# Nanobody variants against a four helix bundle protein

Target, a four helix bundle protein: MKEIIKNRTKKFASDCWKLCSKFPISREYNAYCNQLIRCSSSVGANYRAACRAKSTADFINKLKIVEEEADESMYFLELFSEITDKEKIEINRLHKEVNEILSIIVSSIKTIRSRTQKS

Starting nanobody, numbered sequentially along the chain: QLQLVESGGGLVQAGGSMRLSCAASGTIDDYLMGWHRQAPGKQRELVARILEDVTAYDDSVKGRFTISRDNTKNTVYLQMNSLKVEDTAVYYCAALDIYSSSHKGDNDYWGQGTQVTVSS

A model of the two together, with the target as the first chain:
Amino acid sequence: MKEIIKNRTKKFASDCWKLCSKFPISREYNAYCNQLIRCSSSVGANYRAACRAKSTADFINKLKIVEEEADESMYFLELFSEITDKEKIEINRLHKEVNEILSIIVSSIKTIRSRTQKS
Amino acid sequence: QLQLVESGGGLVQAGGSMRLSCAASGTIDDYLMGWHRQAPGKQRELVARILEDVTAYDDSVKGRFTISRDNTKNTVYLQMNSLKVEDTAVYYCAALDIYSSSHKGDNDYWGQGTQVTVSS
């Protein structure tokens, strides 16, 4: 499971950059592209860091960062969907992919919290 | 912090070729690397970007310029062919830390630039 998510999050980041490379070079698109590239890359990086966590608390904290970066990635993909008619199919595909990743992360946090029995 | 040093600029005849290098002080594996240029009296404009093996180019340089990177040497290159007088500018290497928490949407590090002059 961990290796599958590492590979999916890496592919997601690469695909977000490929999406951005298809947009016109302009000051407006470049700024939004830079933001998407940052948050989409951070999903995978923080997931990998979570896999090397030294404690359960550290693991949960790292997964919460993954959740935040995944949600921010969805936000920018939604912005692109509103401001351009280009690449709609790929934008929607990437939005669905990161939403699935987010669901997996949220479920992982819930499972770990229930096992530690925190009130 | 990452330091970027450009080299390879100079004077070249129109139609000629030139290769710019950008040596980084550390690993560039996690950086979206780019070349920008600024002609006199104009705003700095993006020319080319690369992350891993995916590249993007400004339309004015497509087919003439090639960006590449060598992560083992922490170096980014810009091969410029079929140079035109309008390519005359200061060329800057830039790096965007893809894991930075910056919210400005700008590159994190810039080189000092290297002059490229294309004469007719």

All structures and binding effects described here are computed, and none has been measured.

Variant 1. L96W+Y99R changes two CDR3 residues: L96 rests against target N34 and R38, and Y99 against target S41 and A45. The result is a large predicted loss, with no reliable pose. Tryptophan may crowd its site, or arginine may replace the flat ring poorly, but the two effects cannot be separated.

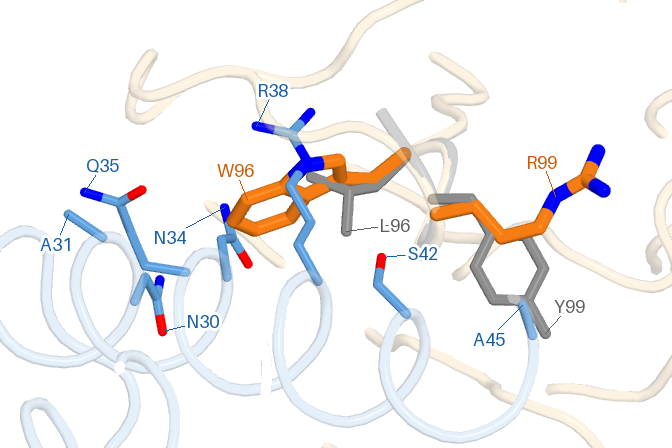
L96W+Y99R overlaid on the parent's pose near target N34, R38 and A45, with old side chains gray, new ones orange and target residues blue. Here and below, any dashes link polar atoms that lie close in one sampled model; the text follows the consensus of the predictions, so the two can differ.

Variant 2. V54L lengthens a CDR2 residue that contacts target W17 and K18 and makes a backbone hydrogen bond with W17. It underperforms in silico. No dependable pose emerges, and the longer leucine may not fit so close to the helix.

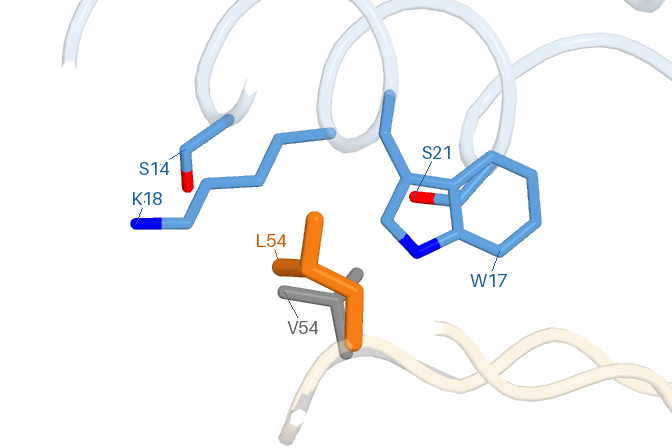
V54L overlaid on the parent's pose beside target W17 and K18.

Variant 3. D108E extends the CDR3 side chain that forms a salt bridge with target R38. The predicted effect is strongly negative, and the binding mode becomes uncertain. Since the charge is unchanged, the reach of the carboxylate probably matters.

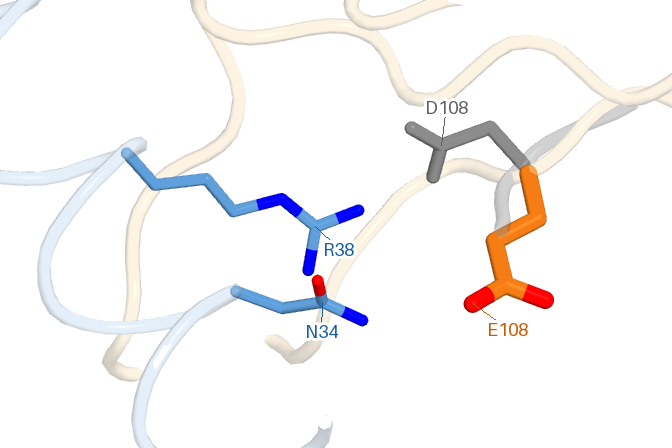
D108E overlaid on the parent's pose near target N34 and R38.

Variant 4. L51W replaces a CDR2 leucine lying against target W17. It is predicted to be very damaging. The complex cannot be modelled with confidence, perhaps because a second indole has no room beside W17.

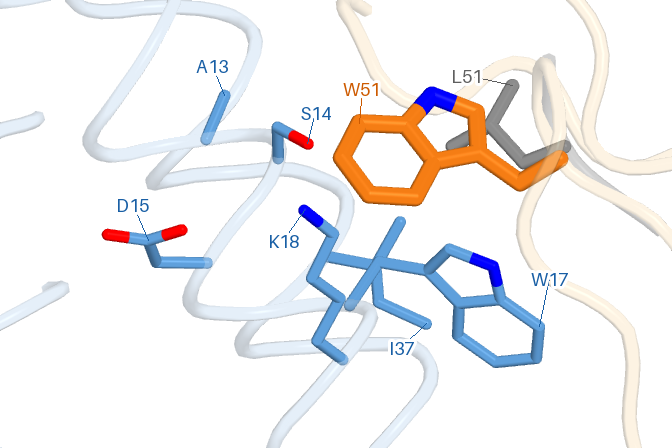
L51W overlaid on the parent's pose near target W17 and I37.

Variant 5. I98E puts an acid in place of the CDR3 isoleucine that touches target I37 and S41. The variant is predicted to bind far worse and has no settled pose. Burying a charge against the nonpolar I37 is a likely cost.

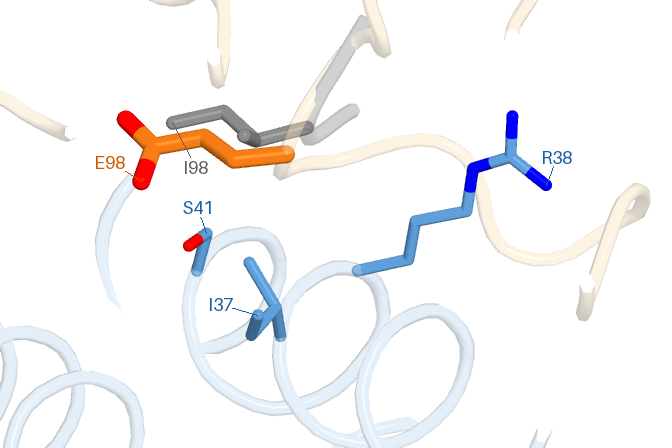
I98E overlaid on the parent's pose near target I37, R38 and S41.

Variant 6. K104S shortens a CDR3 lysine that has no consistent target contact. It gives a predicted gain and becomes the parent. S104 makes a backbone hydrogen bond with target R38, while binder S102 loses its own. Removing a positive charge near the arginine may help the loop settle.

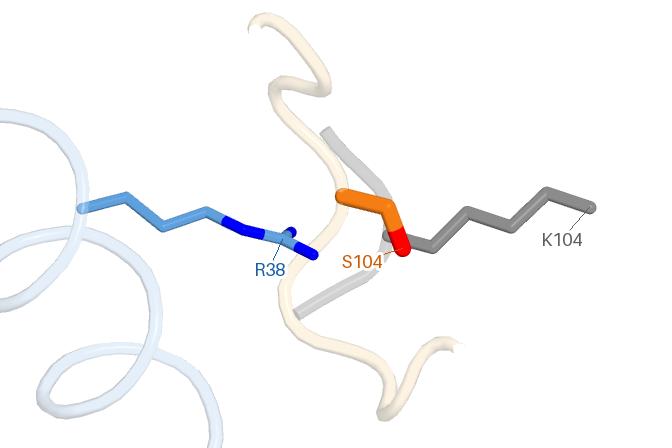
K104S beside target R38.

Variant 7. D58Y+D106Y replaces D58 in CDR2, which touches target I25, and D106 in CDR3, which grazes target R38. The pair underperforms badly in silico. Y58 reaches target S21 as well as I25, Y106 stays marginal, and the pose shifts. Binder E52 and D53 gain salt bridges to target R48 and K10, and binder R49 meets target I37. However, binder Q43, L46 and R49 lose their respective links to target R27, I25 and N34. The new contacts apparently do not repay those losses.

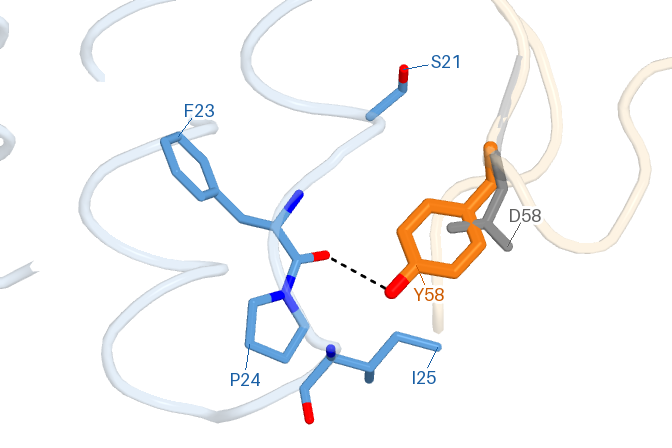
D58Y near target S21 and I25, with the parent overlaid on the variant's pose.

Variant 8. R49Y+V54Q alters two CDR2 residues that lie against target W17; R49 also hydrogen bonds to target N34, and V54 touches target K18. A large predicted loss follows, with no trustworthy pose. Losing arginine's polar reach or valine's compact nonpolar surface could each be responsible.

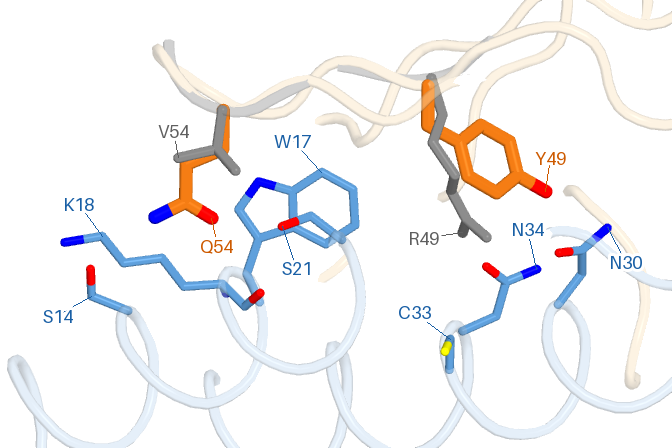
R49Y+V54Q overlaid on the parent's pose near target W17, K18 and N34.

Variant 9. I98Y places an aromatic ring where isoleucine meets target I37 and S41. It is predicted to be highly damaging, and the nanobody's placement is unclear. Taken with I98E, this suggests that the site accepts neither bulk nor negative charge.

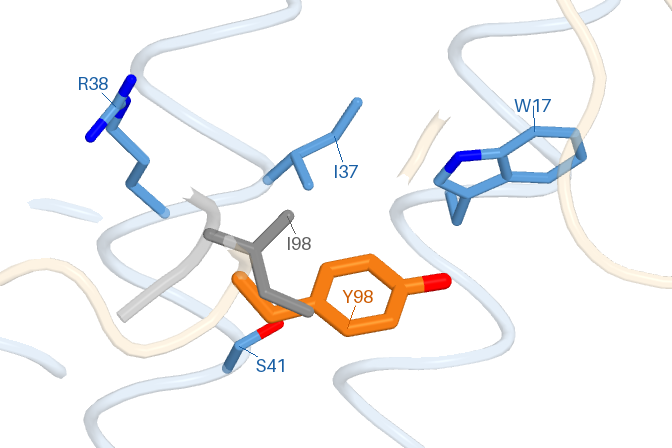
I98Y near target W17, I37 and S41.

Variant 10. D58I+G105R changes D58, next to target I25, and the CDR3 glycine that makes a backbone hydrogen bond with target N34. The predicted effect is strongly negative. Both contacts persist, R105 adds one with target A31, and binder S102 regains its bond to target R38, while binder H103 loses a hydrogen bond to target E72. These contacts do not readily explain so large a loss.

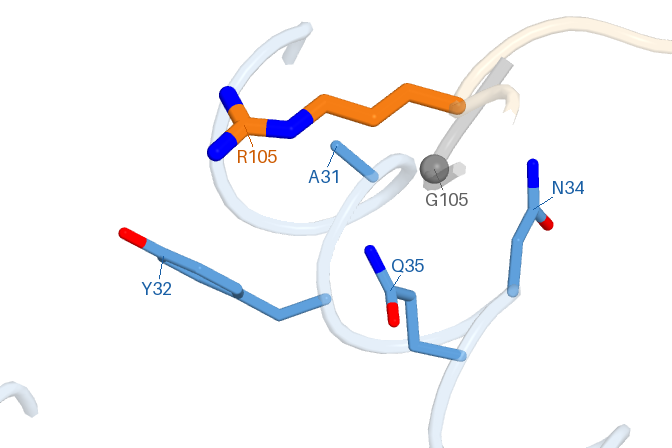
G105R near target A31, N34 and Q35.

Variant 11. E52K reverses the charge of a CDR2 residue with no stable target contact. It outperforms the parent in silico and is carried forward. K52 now lies against target W17, although the bond from binder H103 to target E72 is lost. Lysine's long aliphatic stem and positive tip probably suit the indole ring better than an acid does.

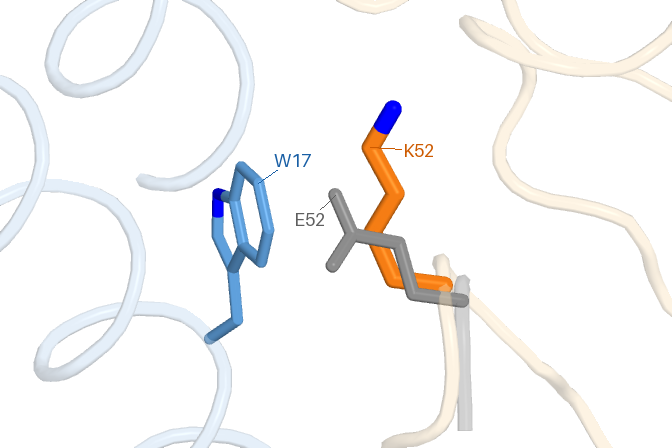
E52K beside target W17.

Variant 12. I98T substitutes a smaller, more polar branched residue for the isoleucine on target I37 and S41. It is predicted to bind worse. T98 keeps I37 but no longer reaches S41, and binder H103 recovers its bond to target E72. A similar shape may explain why threonine costs less than glutamate or tyrosine.

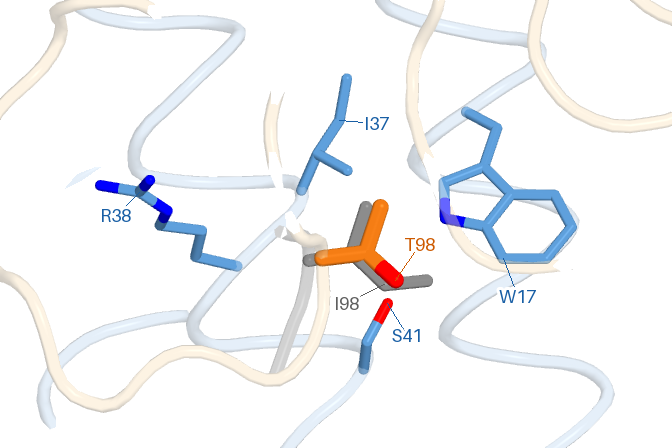
I98T near target I37 and S41.

Variant 13. V54M+T55S changes adjacent CDR2 residues: in this parent V54 contacts target K18, and T55 only brushes target S21. The outcome is a predicted loss. M54 touches both W17 and K18, S55 grazes W17 and S21, and binder H103 again bonds to target E72. The contacts offer no clear cause, though V54L also hints that longer side chains fit poorly here.

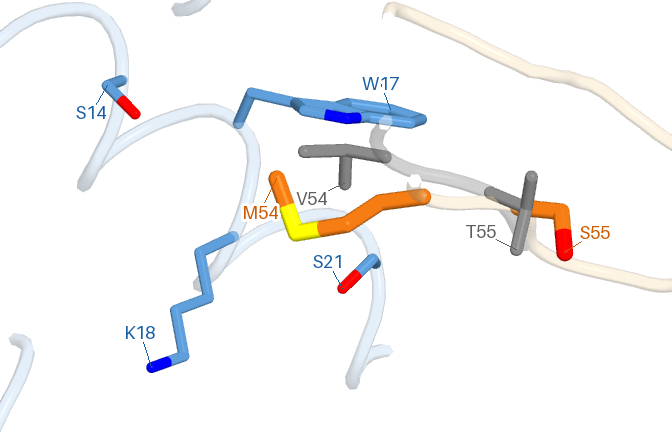
V54M+T55S near target W17, K18 and S21.

Variant 14. L51V+N107W trims the leucine on target W17 and enlarges a CDR3 residue with no regular target contact. The pair is predicted to be advantageous and joins the parent. V51 touches target W17 and I37, and W107 lies against target N34. Binder L32 gains contacts with N34 and I37, while binder I98 trades I37 for a backbone hydrogen bond with target S42. Fuller packing around N34 may be the benefit, but neither mutation is tested alone.

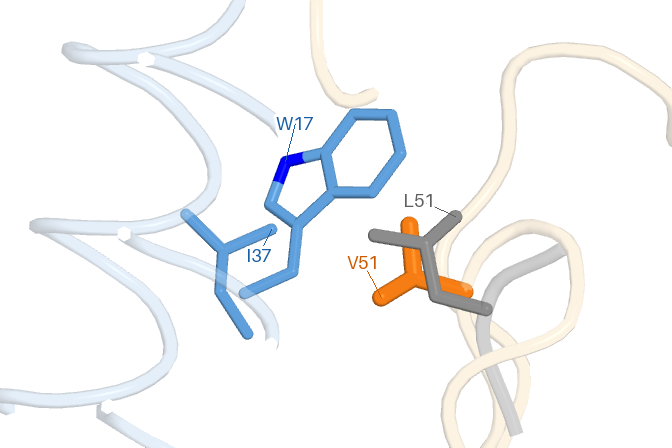
L51V beside target W17 and I37.

Variant 15. V51L+W107Y restores leucine where valine touches target W17 and I37, and shrinks the ring on target N34. The predicted effect is neutral, so the parent stays. L51 contacts only W17, and Y107 just skims N34. Binder L32 loses N34 and I37, and binder I98 returns to I37, giving up its bond to target S42. The two packing arrangements seem about equally good.

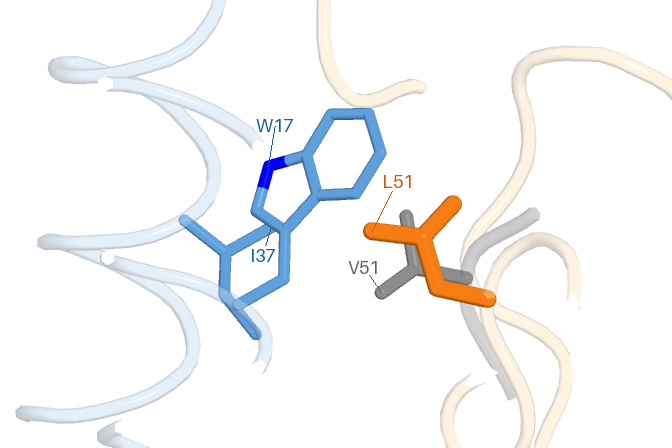
V51L beside target W17 and I37.

Variant 16. V51L+S104G makes the same reversion by target W17 and I37, and removes a serine side chain at a position that now lightly touches target Q35. It is predicted to be tolerated, with no clear change, and the parent is kept. G104 makes a backbone hydrogen bond with target R38, and binder L51, L32 and I98 behave as in variant 15. Both results suggest, without proving, that the aromatic residue at 107 matters more than valine at 51.

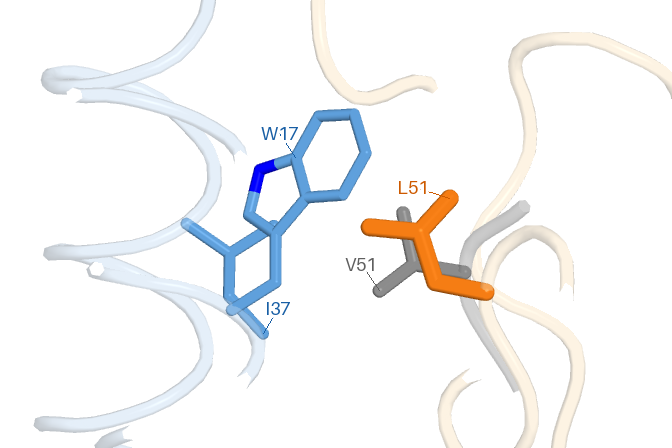
V51L with target W17 and I37.

Variant 17. L96E introduces an acid where leucine rests against target N34 and R38. The variant is predicted to bind far worse and yields no reliable pose. Despite the nearby positive charge, this position probably needs nonpolar packing along the arginine's stem, whose tip already pairs with binder D108.

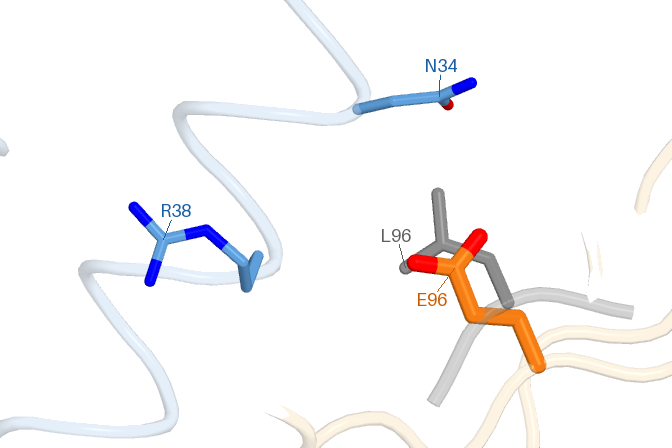
L96E near target N34 and R38.

The best design overall is variant 14, which carries L51V+E52K+K104S+N107W. It has a confidently modelled interface and is predicted to bind far better than the starting nanobody.

Final sequence: QLQLVESGGGLVQAGGSMRLSCAASGTIDDYLMGWHRQAPGKQRELVARIVKDVTAYDDSVKGRFTISRDNTKNTVYLQMNSLKVEDTAVYYCAALDIYSSSHSGDWDYWGQGTQVTVSS

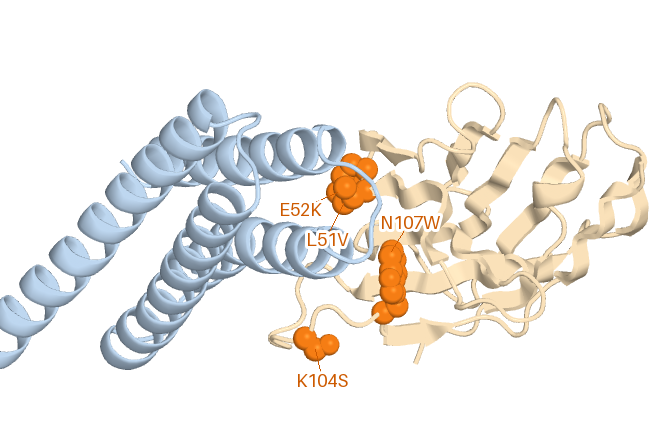
The whole final complex, with the target pale blue, the binder pale orange and the side chains that differ from the start as orange spheres.

The predictions favor a binder that covers target W17 with CDR2 and the helix from target N34 to A45 with CDR3. In CDR2 they favor valine or leucine at 51, lysine over glutamate at 52 and a compact valine at 54. Nearby, binder R49 hydrogen bonds to the backbone of target C20, and binder Q43, L46 and D58 hold the target loop containing I25 and R27.

In CDR3 the favored pattern centers on target R38, with leucine at 96 for packing, aspartate at 108 for the salt bridge and backbone hydrogen bonds from the loop. It also includes isoleucine at 98, a small uncharged residue at 104 and probably an aromatic ring at 107, with Y99 retained over target S41 and A45. The predictions disfavor acids at 96 and 98, large rings at 51 and 98, and longer side chains at 54 and 108. Mutations at 49, 55, 58, 99, 105 and 106 appear only in pairs with predicted losses, so their individual effects remain open.